# Side-chain swaps in a minibinder against a SprT-like protein

The target is a SprT-like domain-containing protein from Lactobacillales.

Target sequence: MNNKEKIARYQKLIEETPVKIQATNHWLTNLVCEISVAFFNKTFRHRASYNNRLKTTGGRYRLDNHHLEFNWLVLERLSATIFVQVILHELCHYHLHLMGKGYRHRDQDFKRLLKQTGGLRYVPNLRRDEEYPYLYQCLACEQKIHRFKKIDTKKYRCRCRGQLSLIDNRLK

Starting binder: QPPTEDEVEDALEDFLEAEDEEAGEEELKDDSPSGKALAFLLNLLAASPELARKFAQDPNPFNITYIQ

Predicted starting complex, target first:
């Protein structure tokens, strides 16, 4: 079974799992363990969890404790296929780091393993425009810029170099 | 020597991870991890108009620049 077929198999497994079970860290850790063996022929020996502080990123590998963290919104808003590919991405960091190999995105070892397994480099945009509390607009070119945090418009300008103006603040 | 796409992608992930860790803060502060990561990312993009255009296709922080 090639890796595209394996991704489709785990896509189906996820889609057939009730949401209440999908939302548990126990099920998530077991899923990561199965994927680790299926795609890397290596055991995942740590824990995986959902982290609701992840706002824009799909997942994270923690160097200090070797845990994997995932953004629930990938399953909720994107797809089971993309979620498998995010798991593959984080497992590339995990296995390469523990092997003492190049585990960073720019390292050739990481690029080769990510391509080989079919993992994603990064996730499509998880957020809708209205979910960002701050909206800026360039006074010169009218470009709209959505931010989770306020920026100092005395220091930051539009890419066209025009002045930015805060035109909406959904926290107020 | 212009930055590579990989360097921009690394800088972007560093910024997004730092911003996520600081989600309770309302303002991006220059001396915070996310503020430093953003400045680094924007300096890379200023050095490569081609990469700046590529990464400006998403709703993202890349449509701004730091005032020199």
């Amino acid at each position: 079974m090639n890796n595209k077929e394996k991704i489709a198999r785990y896509q189906k497994l996820i889609e057939e799992t009730p949401v209440k079970i999908q939302a548990t860290n126990h099920w998530l850790t077991n899923l990561v363990c199965e994927i680790s063996v299926a795609f890397f022929n290596k055991t995942f020996r740590h824990r995986a969890s959902y982290n609701n502080r992840l706002k824009t990123t799909g997942g994270r590998y923690r160097l200090d404790n070797h845990h994997l963290e995932f953004n629930w919104l990938v399953l909720e808003r994107l797809s089971a296929t993309i979620f498998v590919q995010v798991i593959l991405h984080e497992l590339c960091h995990y296995h390469l780091h523990l092997m003492g190999k190049g585990y960073r995105h720019r390292d050739q070892d990481f690029k080769r393993l990510l391509k080989q397994t079919g993992g994603l480099r990064y996730v499509p945009n998880l957020r809708r425009d209205e979910e960002y509390p701050y909206l800026y607009q360039c006074l010169a070119c009218e470009q709209k810029i959505h931010r989770f945090k306020k920026i100092d418009t005395k220091k930051y300008r539009c890419r066209c170099r025009g002045q930015l103006s805060l035109i909406d603040n959904r926290l107020k | 020597q212009p930055p590579t796409e990989d360097e921009v992608e690394d800088a972007l992930e560093d910024f997004l991870e730092a911003e996520d860790e600081e989600a309770g803060e309302e303002e991006l502060k220059d001396d915070s991890p996310s503020g430093k990561a953003l400045a680094f990312l924007l300096n890379l993009l200023a050095a490569s108009p081609e990469l700046a255009r590529k990464f400006a296709q998403d709703p993202n922080p890349f449509n701004i620049t730091y005032i020199q």

Every structure and outcome here is a computed prediction, and no binding has been measured.

## Design 1

The first swap is binder Ile64 to Leu. The isoleucine sits in the binder's strand, against target Ile145, Ile151 and Tyr156.

The result is a predicted gain, and this becomes the working design. Leu64 keeps both target isoleucines but leaves Tyr156, while binder Glu13 adds a hydrogen bond to target His89. Leucine's shape may suit this hydrophobic patch better, though the local contacts don't show why.

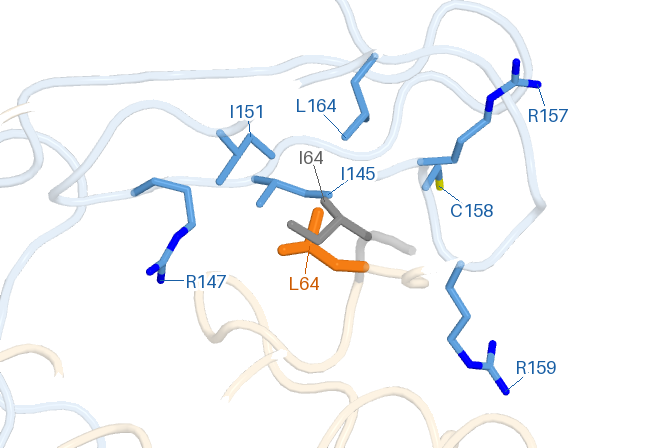
Ile64 to Leu near target Ile145 and Ile151, with the old side chain gray, the new one orange and target residues blue. Only one of the repeated predictions is pictured each time, with dashes for its possible hydrogen bonds; the description keeps to bonds found in a majority of the models.

## Design 2

Binder Asp14 goes to Ser and Asp30 to Tyr. Asp14, in helix 1, hydrogen-bonds to target His105 and pairs with Arg106; loop residue Asp30 forms a salt bridge with target Lys155.

This gives a predicted loss. The binder shifts, Ser14 has no lasting partner, and Tyr30 touches target Lys155 without a charge to offer. Removing acids beside basic residues is the likely cost.

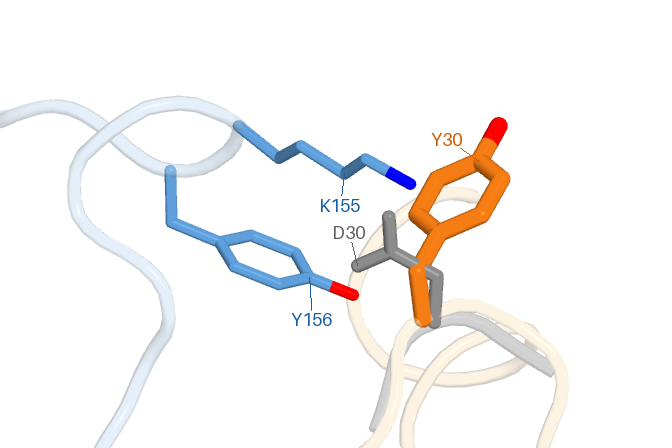
Asp30 to Tyr beside target Lys155 and Tyr156, with the old binder overlaid on the new pose.

## Design 3

The binder takes Glu19 to Asp, Ala23 to Leu and Glu27 to Lys. Glu19, in helix 1, pairs with target Arg147. In the following loop, Ala23 grazes target Arg53 and Lys55, and Glu27 lies against target Lys150.

A large predicted loss follows, with no reliable placement of the binder. The shorter acid may not reach its partner, and Lys27 may be repelled by target Lys150.

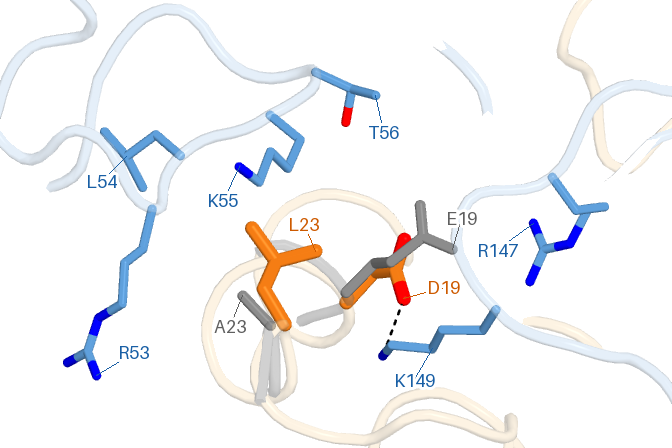
Glu19 to Asp and Ala23 to Leu, with target Arg53, Lys55 and Arg147.

## Design 4

Next come binder Glu25 to Lys and Leu64 to Lys. Loop residue Glu25 brushes target Lys149, while Leu64 covers target Ile145 and Ile151.

The predicted loss is large, and the binding geometry becomes uncertain. Burying a charge against isoleucines is probably costly, although the charge reversal at 25 could also contribute.

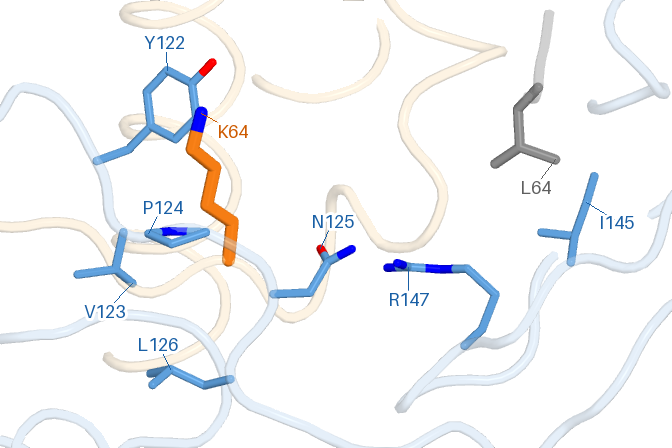
Leu64 to Lys, overlaid on the earlier pose, with target Tyr122, Ile145 and Arg147.

## Design 5

This design combines binder Asp14 to Tyr, Phe62 to Asp and Asn63 to Leu. Asp14 engages target His105 and Arg106. Just before the strand, Phe62 skims target Arg159, while Asn63 shares a backbone hydrogen bond with that arginine and rests on target Gln143 and Ile145.

Together they bring a large predicted loss. No dependable complex emerges, so the contacts can't say which swap is responsible.

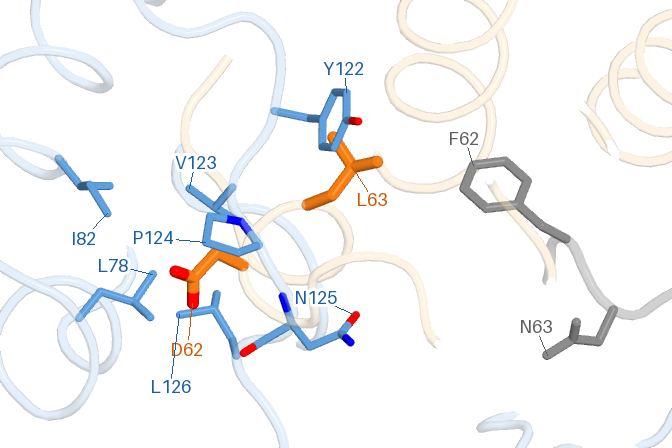
Asn63 to Leu and Phe62 to Asp, overlaid on the earlier pose, with target Tyr122 through Leu126.

## Design 6

The binder swaps are Asp6 to Glu, Pro49 to Asp and Phe62 to Asp. Asp6, in helix 1, holds target Arg121 through its charge and backbone. Pro49, in helix 3, and Phe62 only graze target Arg159.

It comes out as a predicted loss, with the binder repositioned. Glu6 pairs with target Lys111 instead, Asp49 has no steady contact, and Asp62 lands near target Asp129. That repulsion may matter, as may the hydrogen bonds lost from binder Glu13 and Glu17 to target His89 and His105.

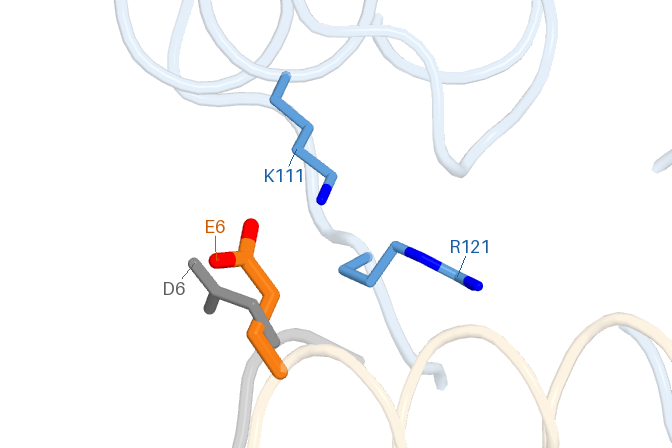
Asp6 to Glu beside target Lys111 and Arg121.

## Design 7

All the swaps lie in binder helix 1: Asp6 to Asn, Glu19 to Ser and Glu22 to Asn. These acids form salt bridges with target Arg121, Arg147 and Lys149, respectively.

The outcome is a large predicted loss, leaving the binder without a trustworthy position. Neutral polar groups apparently cannot replace this set of charges on so basic a surface.

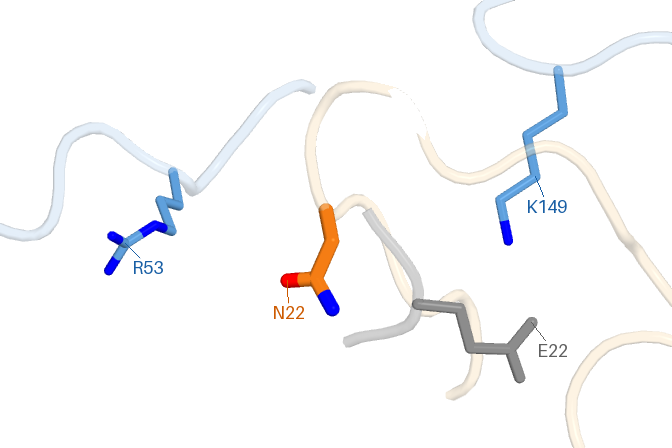
Glu22 to Asn, overlaid on the earlier pose, near target Arg53 and Lys149.

## Design 8

Binder Asp6 goes to Ala, Asp20 to Ser and Glu22 to Trp. Asp6 and Glu22 pair with target Arg121 and Lys149. Asp20, late in helix 1, hydrogen-bonds to the target backbone from Lys55 to Thr57 and to the threonine side chains there.

Here the model predicts a large loss and cannot settle on a complex. A carboxylate can accept hydrogen bonds from several directions, which serine probably cannot match, but the missing charges at 6 and 22 may count too.

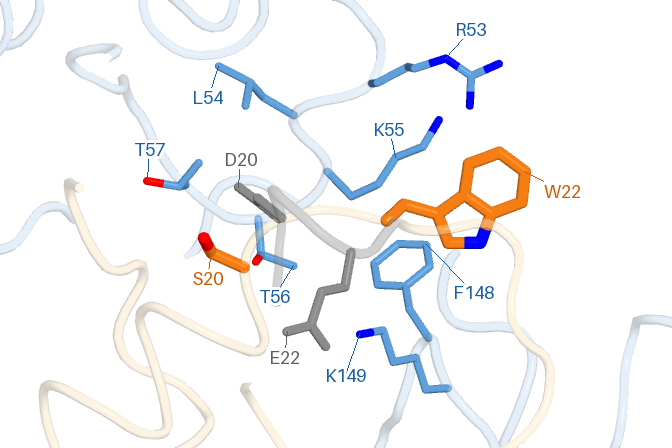
Asp20 to Ser and Glu22 to Trp, with target Lys55, Thr56, Thr57 and Lys149.

## Design 9

The binder receives Glu9 to Tyr, Glu27 to Tyr and Asn63 to Asp. Glu9, in helix 1, pairs with target Arg121, Glu27 touches target Lys150, and Asn63 meets target Gln143, Ile145 and Arg159.

This is a large predicted loss, with contacts too uncertain to read. Plausibly, acid is removed where the target is basic and added where it is partly hydrophobic.

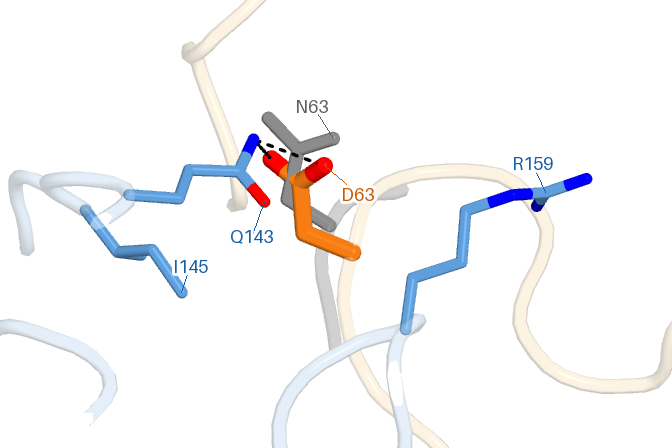
Asn63 to Asp near target Gln143, Ile145 and Arg159.

## Design 10

Binder Glu13 to Thr comes with Glu19 to Arg and Asn63 to Trp. Glu13, in helix 1, hydrogen-bonds to target His89 and His105. Glu19 pairs with target Arg147, and Asn63 sits against target Gln143 and Ile145.

The combination produces a large predicted loss and no convincing docking. Arg19 would face another arginine, and the bulky tryptophan may crowd the entry to the strand.

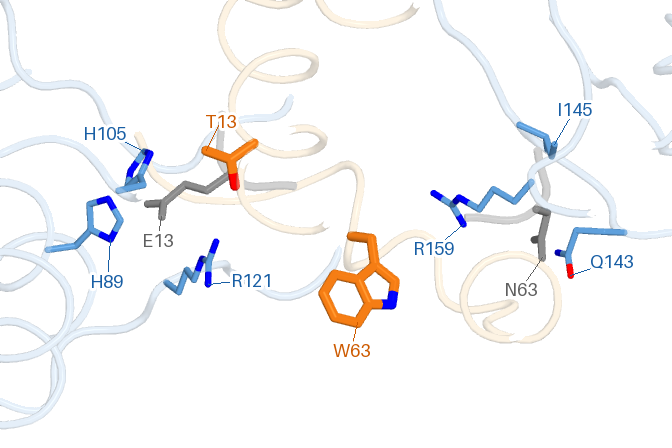
Glu13 to Thr and Asn63 to Trp, with target His89, His105, Gln143 and Ile145.

## Design 11

Now the binder has Glu13 to His, Asp20 to Glu and Leu64 to Gln. On the target, the old residues contact His89 and His105, the Leu54 to Thr57 loop, and Ile145 and Ile151, respectively.

A large loss is predicted, and the arrangement is unresolved. Glutamate may be too long for the loop's hydrogen bonds, or glutamine too polar for the isoleucines; neither is tested alone.

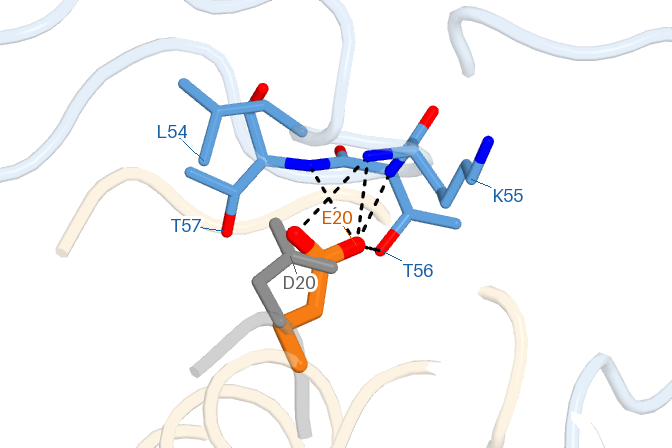
Asp20 to Glu beside target Leu54, Lys55, Thr56 and Thr57.

## Design 12

The swaps are binder Glu13 to Leu and Tyr66 to Met. Besides its hydrogen bonds, Glu13 lies against target His105 and Arg121. Tyr66, in the strand, rests on target Tyr156.

The pair earns a predicted gain, and both join Leu64 in the working design. Leu13 contacts target His105, Arg121 and Tyr122, and Met66 keeps target Tyr156. Binder Asp14 loses its hydrogen bond to target His105. Nonpolar packing seems sufficient at 13, though either swap could supply the gain.

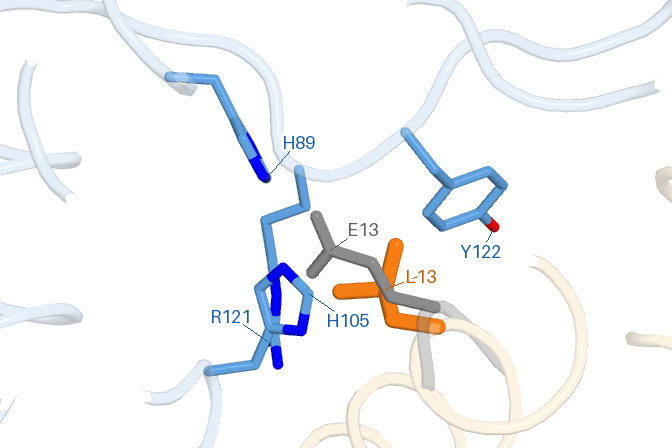
Glu13 to Leu among target His89, His105, Arg121 and Tyr122.

## Design 13

Binder Asp6 goes to Leu and Phe55 to Met. Asp6 now forms salt bridges with target Lys111 and Arg121, while Phe55, in helix 3, just reaches target Tyr122.

Against the updated working design, this is a predicted loss. Leu6 still touches both basic residues, and Met55 makes no lasting contact. Packing alone probably fails to replace the charge pairing at 6.

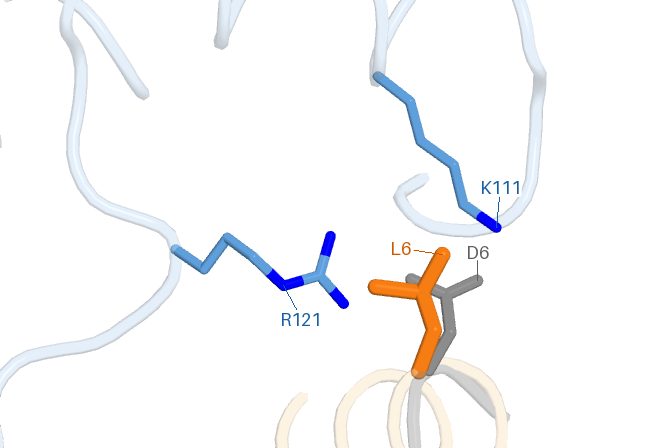
Asp6 to Leu beside target Lys111 and Arg121.

## Design 14

In and around the binder's strand, Phe62 goes to Pro, Thr65 to Ile and Ile67 to Val. Phe62 has no steady partner. Thr65 and Ile67 pair backbone to backbone with target Arg157 and Lys155.

A predicted gain carries all three into the working design. The backbone bonds persist, Ile65 additionally reaches target Arg161, Val67 lets go of target Lys154, and Pro62 brushes target Arg159. Proline may stiffen the approach to the strand, but the credit can't be divided.

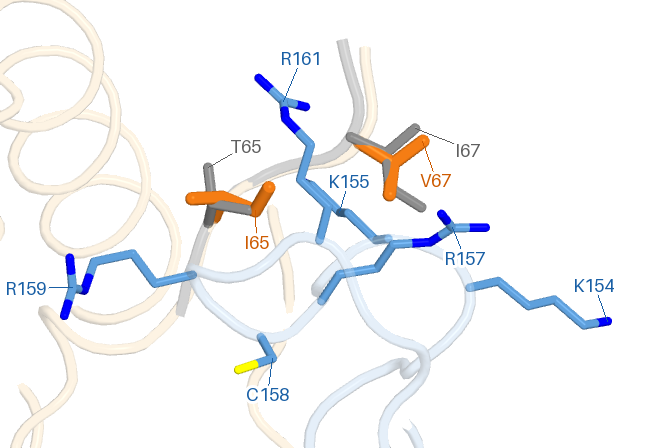
Thr65 to Ile and Ile67 to Val along target Lys155, Arg157 and Arg161.

## Design 15

This one makes binder Glu9 to Met, Glu26 to Trp and Leu28 to Ile. Glu9 pairs with target Arg121. Loop residues Glu26 and Leu28 both bond to the backbone of target Lys150; Glu26 also hydrogen-bonds to target Tyr134, and Leu28 touches target Lys149 and Tyr156.

The prediction is a loss. The backbone bonds survive, but the new side chains give up the salt bridge and the contacts with target Tyr134 and Tyr156, which likely explains the drop.

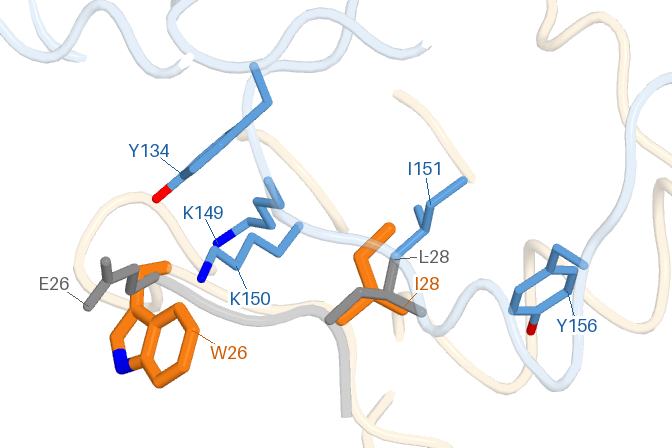
Leu28 to Ile and Glu26 to Trp, with target Tyr134, Lys150 and Tyr156.

## Design 16

The binder swaps are Glu17 to Leu, Glu19 to Tyr and Asp58 to Tyr. Glu17, in helix 1, grazes target Thr57 and His105, Glu19 pairs with target Arg147, and loop residue Asp58 sits near the like-charged target Asp129.

They add up to a large predicted loss. Yet each finds a partner: Leu17 meets target His105, Tyr19 target Thr56, Phe148 and Lys149, and Tyr58 target Tyr122. The broken salt bridge is a reasonable suspect, since every design replacing Glu19 fares badly, though always with other swaps present.

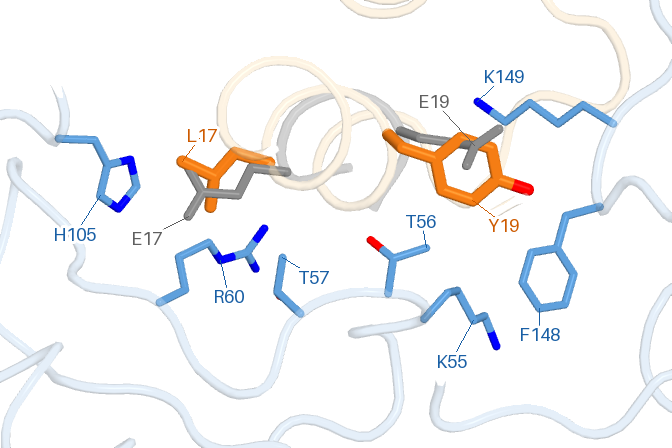
Glu19 to Tyr and Glu17 to Leu, with target Thr56, His105, Phe148 and Lys149.

## Design 17

Binder Glu21 goes to Ala, Pro61 to Val and Ile65 back to Thr. Glu21, in helix 1, forms salt bridges with target Arg60 and Arg62. Loop residue Pro61 has no steady contact, and Ile65 lies along target Arg157, Arg159 and Arg161.

This yields a predicted gain and becomes the working design. Ala21 only skims target Arg60, Val61 stays unengaged, and Thr65 keeps its backbone bond. Elsewhere, binder Asp14 regains target His105 and binder Ala56 meets target Arg159. The contacts don't clearly explain the gain, but Glu21's salt bridges appear dispensable.

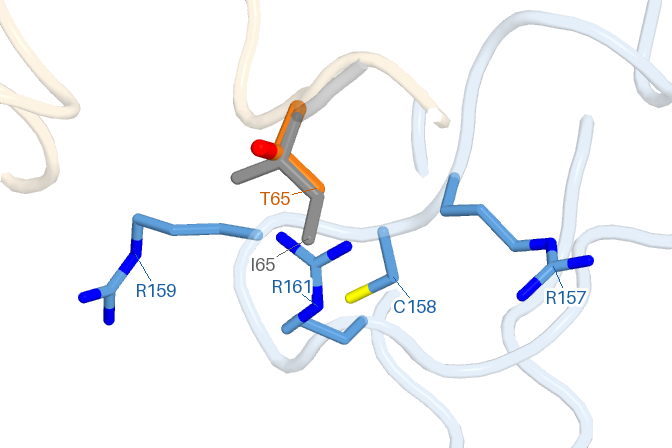
Ile65 to Thr beside target Arg157, Arg159 and Arg161.

## Design 18

Binder helix 1 takes Asp10 to Asn, Leu12 to Met and Asp20 to Leu. Asp10 pairs with target Lys111 and Arg121, Leu12 rests on target Tyr122, and Asp20 hydrogen-bonds to the target's Lys55 to Thr57 stretch.

The predicted loss is large. Asn10 trades its salt bridges for a hydrogen bond to target Arg121, and Met12 keeps target Tyr122. Leu20 touches target Leu54 and Arg60, but its side chain cannot accept hydrogen bonds. The missing carboxylates are the likeliest cause.

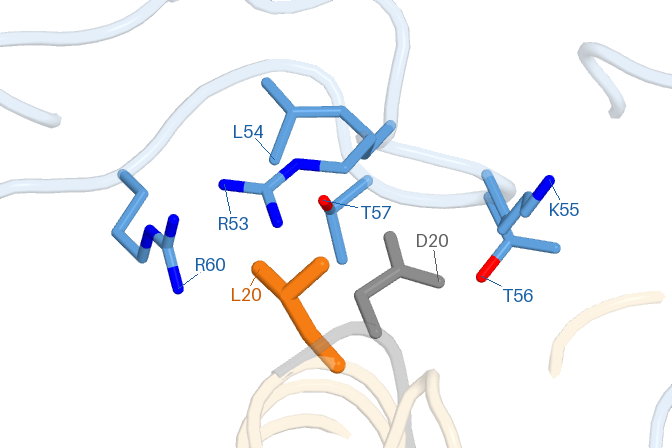
Asp20 to Leu near target Leu54, Lys55, Thr57 and Arg60.

## What this target wants from a binder

Design 17 ranks best overall, a large predicted gain over the start. It carries Leu13, Ala21, Val61, Pro62, Leu64, Met66 and Val67.

Final binder: QPPTEDEVEDALLDFLEAEDAEAGEEELKDDSPSGKALAFLLNLLAASPELARKFAQDPNVPNLTMVQ

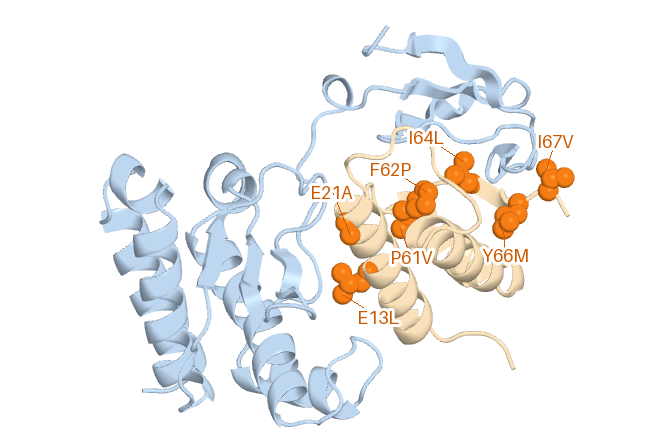
The final complex, with the target pale blue, the binder pale orange and side chains that differ from the start as orange spheres.

The predictions favor well-placed acids along binder helix 1: Asp6, Glu9 and Asp10 toward the target's Lys111 and Arg121 patch, Glu19 toward target Arg147, and Glu22 toward target Lys149. They also favor the short carboxylate of binder Asp20 against the target backbone at Lys55 to Thr57. Some acids are optional, since binder positions 13 and 21 accept leucine and alanine.

Backbone pairing carries much of the remaining modelled interface, joining binder residues 26 and 28 to target Lys150, and binder residues 63, 65 and 67 to target Arg159, Arg157 and Lys155. Nearby, nonpolar side chains are favored: binder Leu64 on target Ile145 and Ile151, and binder Leu28, Leu38, Leu42 and Met66 around target Tyr156.

The predictions argue against stripping the anchoring acids, changing their length at binder positions 19 and 20, replacing Asn63, or putting a polar residue at 64 or an acid at 62. These warnings all come from combined swaps, so each is firmer as a pattern than as a verdict on one residue.